Student: What is the target, and where does the binder sit?

Tutor: It is a metallo-hydrolase with the MBL fold, from Bacillales, possibly just one domain of it. A 117-residue nanobody sits against a helix and the neighboring strands. All structures and binding outcomes here are computational predictions, and none has been measured by experiment.

Student: Here is the target sequence: MPQLEFVQISRHIYKLTYKTVVGIPVKINTWYVLDGESVHIIDTGMKDYAHTQLNIAKSLGIPKSILLTHGHLDHINGAKYLRDNLNIPIYAHEVEAPFI

And the starting nanobody: QVQLVESGGGLVQAGDSLRLSCAASGRISSSDIFGWFRQAPGKERERVASIYDFIGITDYADSVKGRFTISRDNAKRTLYLQMNTLKPEDTAVYYCAAFTGDGRTYWGQGTQVTVSS

Co-folded model of the target and the binder:
């Protein structure tokens, strides 16, 4: 089962990290950036845990966008879950686009 | 499905304290997120406080940090907001909310808090 850490790292930025502690170690960092009432999601976890990101984003404010800084298939499926349930756009960083 | 009912609002003077309660019924999970929101006339609803049971943390809007405390009694299925050192700008309808594991959001009906100077 993954271990979750959720911490405010500055006045307008929260970090959500999850990692597996059994089997092959996997650590995924994601962020929420607050701009007034708006919430911008930076990177996503795997689809299996995307509902936690969804609920955290909604609890912080009004989700407006998703920015992907890297493009592994596992993260793309999590981002699609969030896009579909929040009805917000996904943006990808140009350097990472070939990996999406 | 979750149903939420707020209570404890009222008219108070600046500097007073109030404690809001939110009674929850229906299926509740430790992975659910609960929060308090407020809406003043002519303004958009804003977050006040959140509680994340699955990782044991609480969080607050800057405007209420140090004055408000969110808590929960899971055995009683009640969410609380202790509001100390109330200011006129805290005047609003206060809503509790549940963000459940299926991605749904449930809202209470709201309770009015009015702070006179």
């Amino acid at each position: 089962m993954p271990q979750l850490e959720f911490v405010q790292i500055s006045r307008h930025i929260y970090k959500l990290t999850y990692k597996t502690v059994v089997g092959i170690p996997v650590k995924i960092n994601t962020w929420y950036v607050l701009d007034g009432e708006s919430v911008h999601i930076i990177d996503t976890g795997m689809k299996d845990y995307a509902h936690t990101q969804l609920n955290i984003a909604k609890s912080l404010g009004i989700p407006k966008s998703i920015l992907l800084t890297h493009g592994h298939l596992d993260h793309i499926n999590g981002a699609k879950y969030l896009r579909d349930n929040l009805n917000i756009p996904i943006y990808a960083h140009e350097v990472e686009a070939p990996f999406i | 499905q979750v149903q939420l009912v707020e209570s404890g609002g009222g008219l108070v003077q600046a500097g007073d304290s109030l404690r809001l309660s939110c009674a929850a019924s229906g299926r509740i999970s430790s992975s659910d997120i609960f929060g308090w929101f407020r809406q003043a006339p002519g303004k958009e609803r804003e977050r006040v406080a959140s509680i994340y049971d699955f990782i044991g943390i609480t969080d607050y809007a800057d405007s209420v940090k140090g004055r408000f405390t969110i808590s929960r009694d899971n055995a009683k299925r009640t969410l609380y907001l202790q509001m100390n050192t109330l200011k006129p700008e805290d005047t609003a309808v206060y809503y509790c909310a549940a963000f459940t594991g299926d991605g749904r959001t449930y809202w209470g009906q709201g309770t009015q808090v009015t702070v006179s100077s």

Numbering is sequential along each chain, rather than by an antibody scheme. What faces what?

Tutor: The nanobody's CDR2 covers target L4, F6 and Y14 and reaches the helix at T52, I56 and S59. CDR3 lies along target N55, K58 and S59, while the framework meets Q8, R11 and L60. Each candidate makes substitutions in the nanobody and is compared with the incumbent, the best design so far.

Student: The first candidate is T100G, in CDR3. How does it fare?

Tutor: It scores above the start and becomes the incumbent. Both threonine and glycine hydrogen-bond to target N55 through the backbone, so the contacts don't explain the gain. Perhaps glycine lets the loop settle more comfortably.

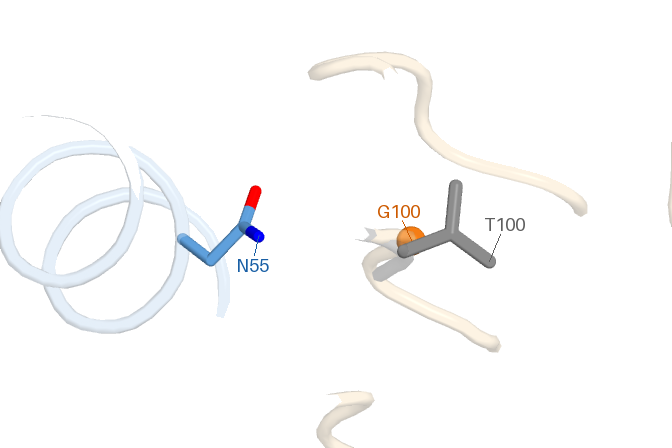
T100G beside target N55, with the old side chain in gray, the new in orange and target residues in blue. Here and below, any dashes link polar atoms that lie close in one sampled model; the description keeps to bonds found in a majority of the models.

Student: What about Y52W in CDR2 with G101A in CDR3?

Tutor: Predicted affinity is lower. Tryptophan keeps the tyrosine's contact with target F6 and hydrogen bond to S59, but trades I56 for L60. A101 gains a backbone bond to target H51, and binder R47 one to E37. However, binder I33 loses target I56 and F54 loses T52, so the larger ring may disturb the packing along the helix.

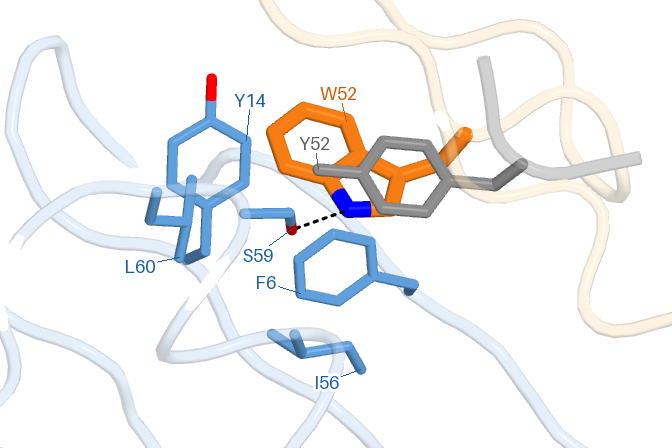
Y52W with target F6, Y14, I56, S59 and L60.

Student: And F54Y in CDR2 with F99S in CDR3?

Tutor: That candidate ranks far lower, with no reliable binding pose. In the incumbent, F54 rests against target L4 and T52, and F99 lies across N55, K58 and S59. Serine gives up that broad ring and tyrosine adds a polar group near a leucine; either could be responsible.

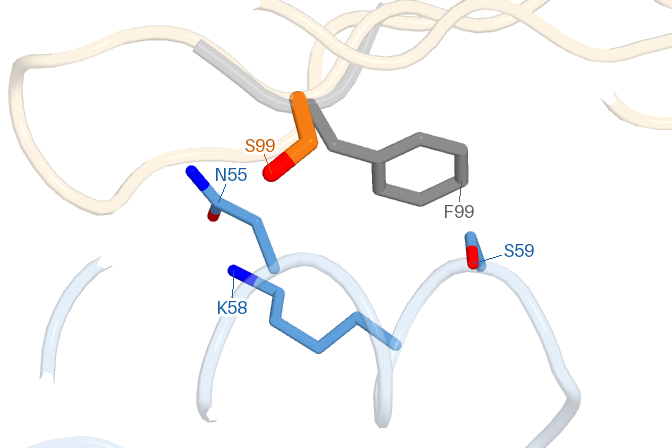
F99S laid onto the earlier design's pose, with target N55, K58 and S59.

Student: Suppose CDR2 takes both Y52H and F54L.

Tutor: It scores far below the incumbent, and its placement is uncertain. Both side chains shrink, plausibly leaving less to cover target F6 and I56 on one side and L4 and T52 on the other.

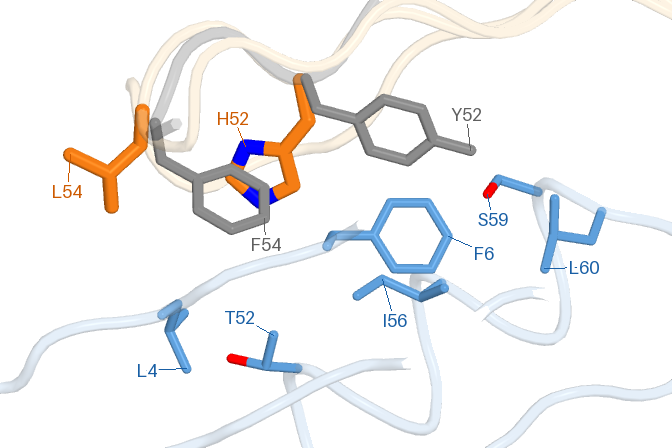
Y52H and F54L with target L4, F6, T52, I56, S59 and L60.

Student: How does S50N, in CDR2, do with F99S?

Tutor: Far lower in rank, without a dependable pose. Binder S50 only grazes target S59 in the incumbent, and asparagine needs more room. The F99 ring is also missing again, which makes it a suspect without isolating it.

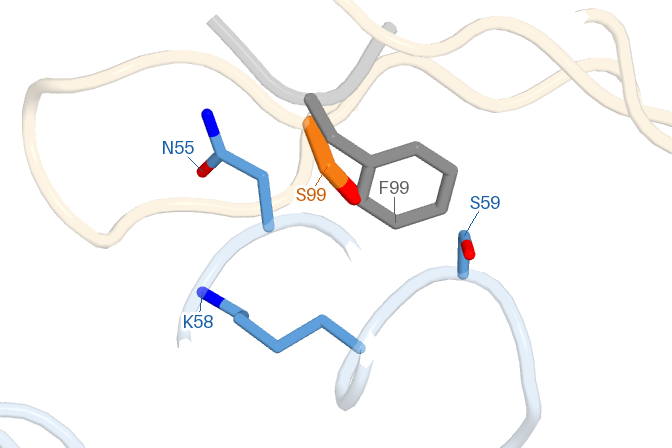
F99S with target N55, K58 and S59.

Student: Next comes I33L in CDR1, with F99V.

Tutor: Predicted affinity is far lower, and the model cannot place the nanobody with confidence. Binder I33 normally nestles against target N55 and I56, next to the stretch F99 covers. Both replacements are hydrophobic, which suggests that shape matters here as well as greasiness.

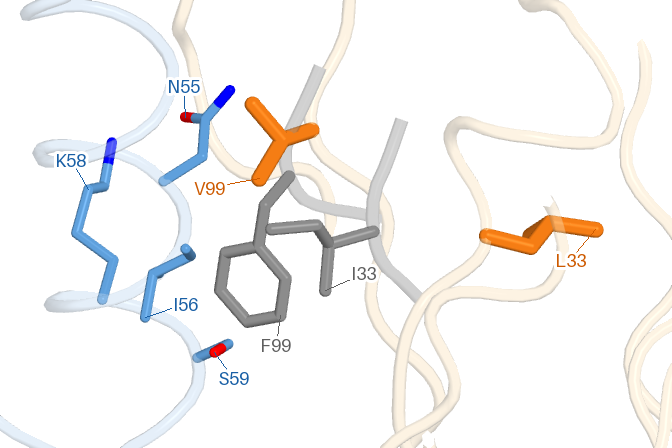
F99V and I33L laid onto the earlier design's pose, with target N55, I56, K58 and S59.

Student: What does Y52F do alone?

Tutor: It ranks far lower, with no trustworthy pose. Phenylalanine keeps the ring that meets target F6 and I56 but lacks the hydroxyl that bonds to S59. Tryptophan kept that bond and a pose, so I infer that this position needs a large ring able to hydrogen-bond.

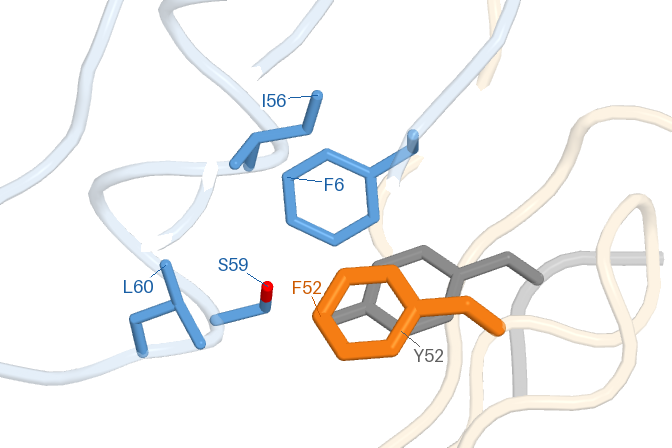
Y52F with target F6, I56, S59 and L60.

Student: And S50L with D59T, both in CDR2?

Tutor: The pair scores far below the incumbent and yields no clear docking. Binder D59 lies against target Y14 and hydrogen-bonds to it, which the shorter, neutral threonine may fail to do. Leucine at 50 could also crowd target S59.

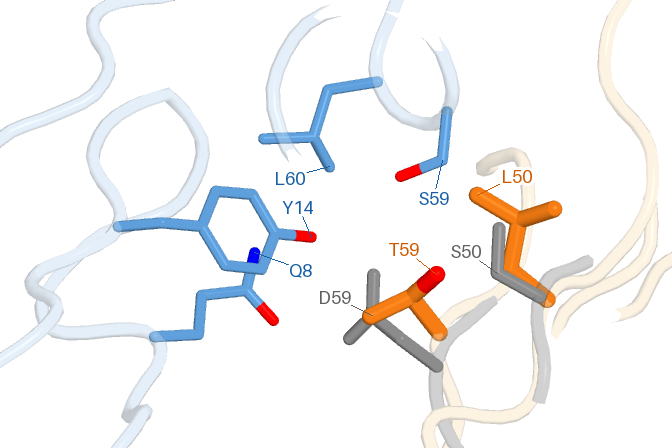
D59T and S50L with target Q8, Y14, S59 and L60.

Student: What happens with G101W?

Tutor: Predicted affinity is lower. Despite its size, tryptophan only brushes target H51 and N55, as glycine does. Binder F99 gains a backbone bond to N55, while framework D62 loses its packing against target R11. The ring seems to find no useful surface to bury.

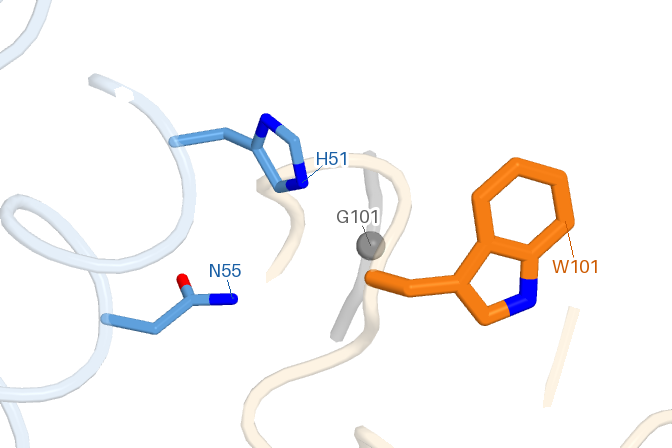
G101W with target H51 and N55.

Student: How about G101R with T105D, both in CDR3?

Tutor: This one ranks higher, and both substitutions are carried forward. The hydrogen bond from T105 to target K58 gives way to a salt bridge and closer packing from D105. Binder F99 gains a backbone bond to N55, and G103 loses its own to K58. R101 makes only glancing contact with target H51 and N55, so charge pairing with the lysine is the likelier cause, though it isn't isolated.

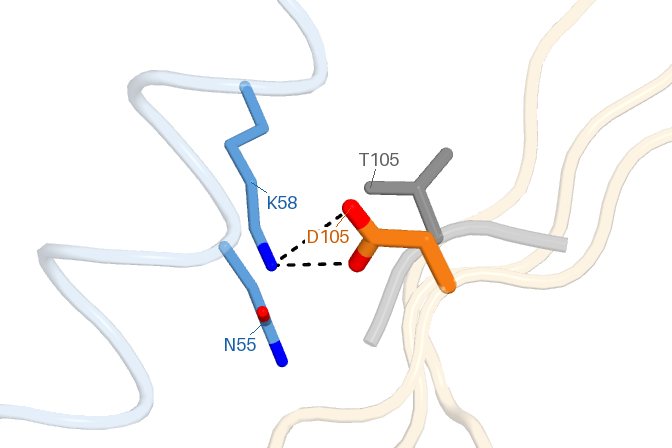
T105D with target N55 and K58.

Student: From there, I33F with D59I?

Tutor: It scores far below the new incumbent, and the pose is unresolved. A ring may not fit where I33 meets target N55 and I56, and isoleucine's side chain cannot supply D59's hydrogen bond to target Y14.

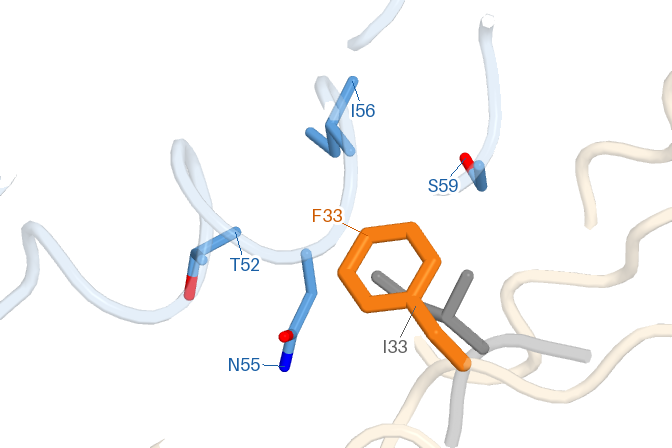
I33F with target T52, N55, I56 and S59.

Student: And S50Y by itself?

Tutor: Predicted affinity is far lower, with no convincing pose. The serine has only light contact with target S59, yet replacing it is enough to upset the complex. It probably occupies a tight space, which would also fit the asparagine and leucine results.

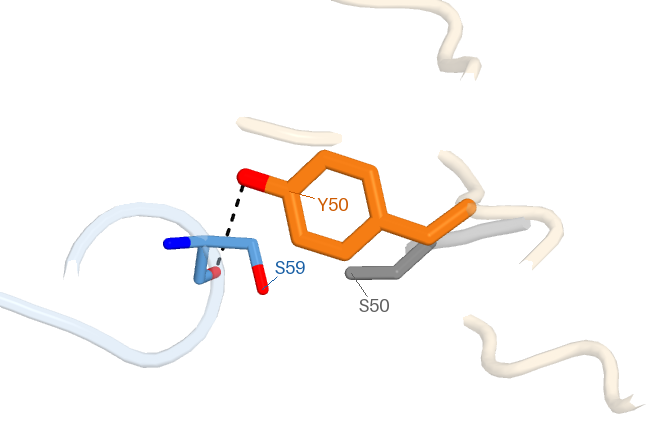
S50Y with target S59.

Student: What of Y52S with I55Y, in CDR2?

Tutor: That ranks far lower and has no settled placement. Serine retains a hydroxyl, but hardly the reach to bond with target S59 while covering F6 and I56. Tyrosine also puts a bigger, more polar group where I55 meets target L4 and F6.

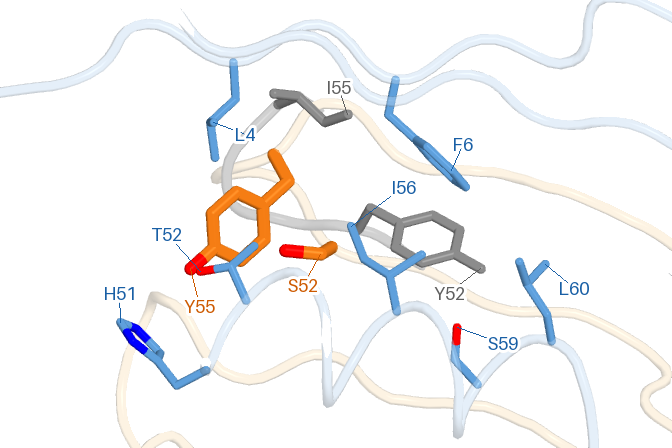
I55Y and Y52S laid onto the earlier design's pose, with target L4, F6, H51, T52, I56, S59 and L60.

Student: Now S31D in CDR1, with G103V in CDR3.

Tutor: It scores above the incumbent and replaces it. S31 has no steady contact, whereas D31 hydrogen-bonds to target H51. G103 merely skims target K58, whereas V103 bonds to it through the backbone and rests against L54 and N85. Binder F54 loses contact with I56, and F99 its backbone bond to N55. Both substitutions extend the interface, so either or both may account for the gain.

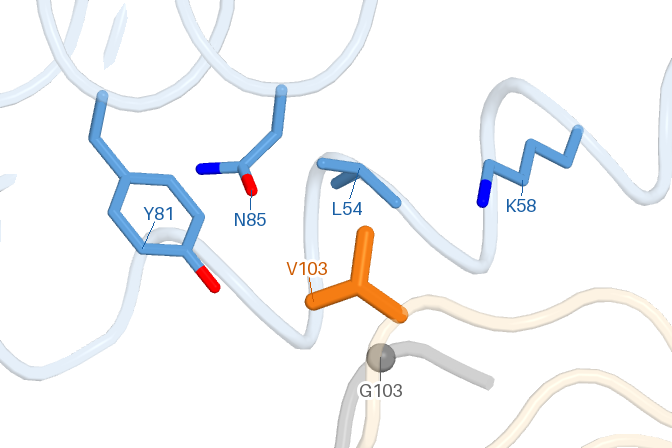
G103V with target L54, K58, Y81 and N85.

Student: How do G100Y and D105E fare together?

Tutor: They score far below the incumbent. The backbone bond to target N55 and the salt bridge to K58 survive, but E105 lacks aspartate's packing against that lysine, and binder D31 loses its bond to H51. These losses only partly explain so large a drop; tyrosine may strain a loop that prefers glycine.

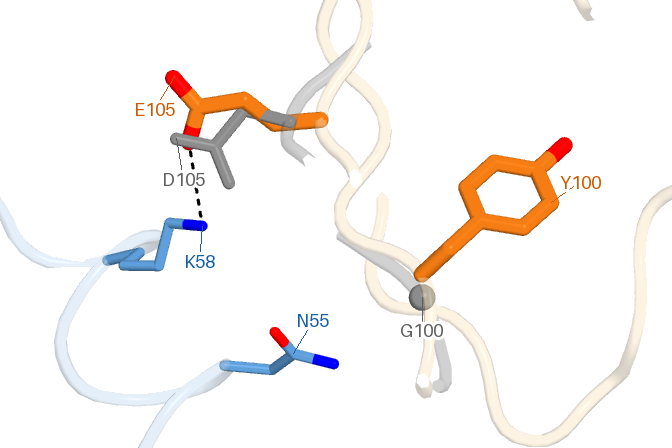
D105E and G100Y with target N55 and K58.

Student: And D59I with F99N?

Tutor: Predicted affinity is far lower, and no pose is credible. The candidate gives up both the side chain that bonds to target Y14 and the ring spanning N55, K58 and S59. Their separate costs are unknown.

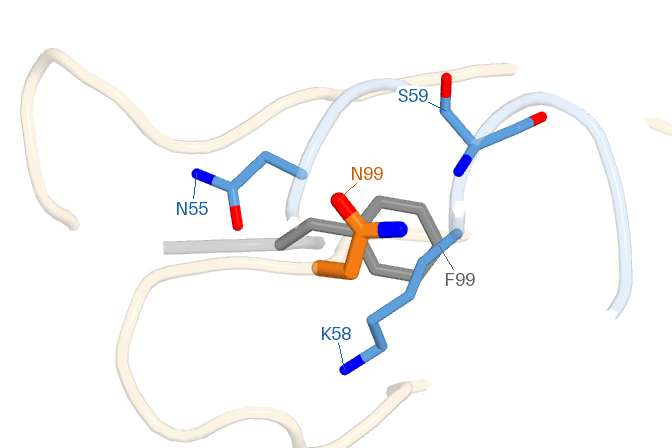
F99N with target N55, K58 and S59.

Student: What about I55F with V103E?

Tutor: It ranks far lower, with the binding mode left in doubt. Phenylalanine may be too bulky for I55's place against target L4 and F6. Glutamate, although near K58, puts a charge where valine touches the hydrophobic L54.

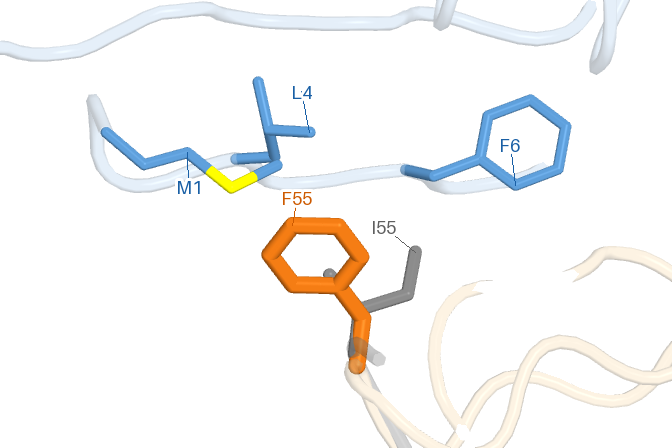
I55F laid onto the earlier design's pose, with target M1, L4 and F6.

Student: And S50I with Y52N?

Tutor: That scores far below the incumbent, again without a reliable pose. In this incumbent, S50 hydrogen-bonds to the backbone of target S59 and Y52 also bonds to that residue. Isoleucine has no hydroxyl, and asparagine has no ring for target F6 and I56.

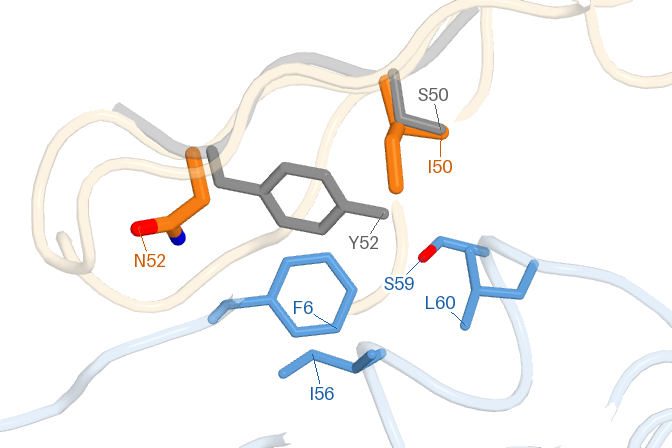
Y52N and S50I with target F6, I56, S59 and L60.

Student: What does D31E do?

Tutor: It ranks about level, so D31 stays. Glutamate makes the same hydrogen bond to target H51, suggesting that this spot accepts either length of acidic side chain.

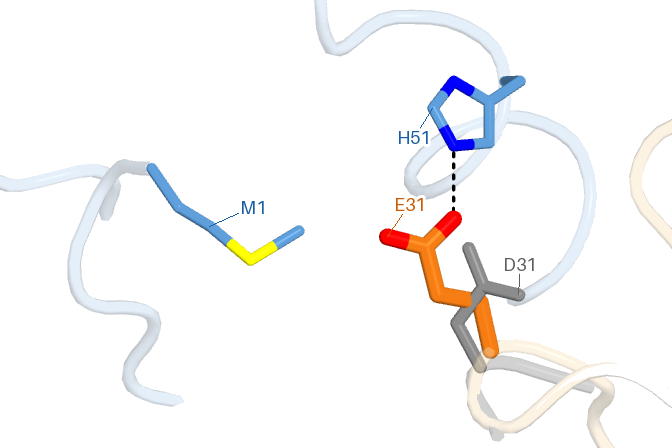
D31E with target M1 and H51.

Student: Which design is best overall?

Tutor: The one carrying S31D, T100G, G101R, G103V and T105D. It ranks far higher than the start, though its predicted interface is only moderately confident. Its sequence is: QVQLVESGGGLVQAGDSLRLSCAASGRISSDDIFGWFRQAPGKERERVASIYDFIGITDYADSVKGRFTISRDNAKRTLYLQMNTLKPEDTAVYYCAAFGRDVRDYWGQGTQVTVSS

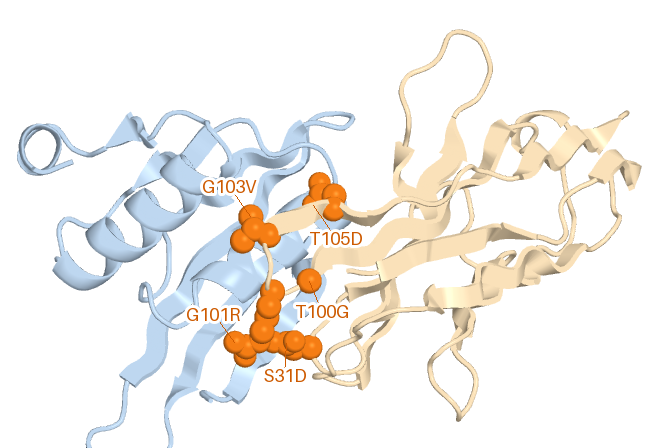
The final complex, with the target pale blue, the binder pale orange and side chains that differ from the start as orange spheres.

Student: So what does this target want from a binder?

Tutor: The predictions favor keeping the core: a tyrosine at binder 52 that covers target F6 and I56 and bonds to S59, with a small serine at 50. Single substitutions support both. On evidence from pairs only, they also favor F99 and I33 against the helix, F54 and I55 over target L4, and D59 bonding to Y14.

Around that core, they favor glycine at binder 100, aspartate at 105 for target K58, valine at 103 for L54 and N85, and an acidic residue at 31 for H51. R101 touches H51 in the final model, but its own contribution is unclear. They disfavor bulk at 50 or 100, tryptophan at 101, removing the hydroxyl at 52, and shrinking the core's aromatic side chains.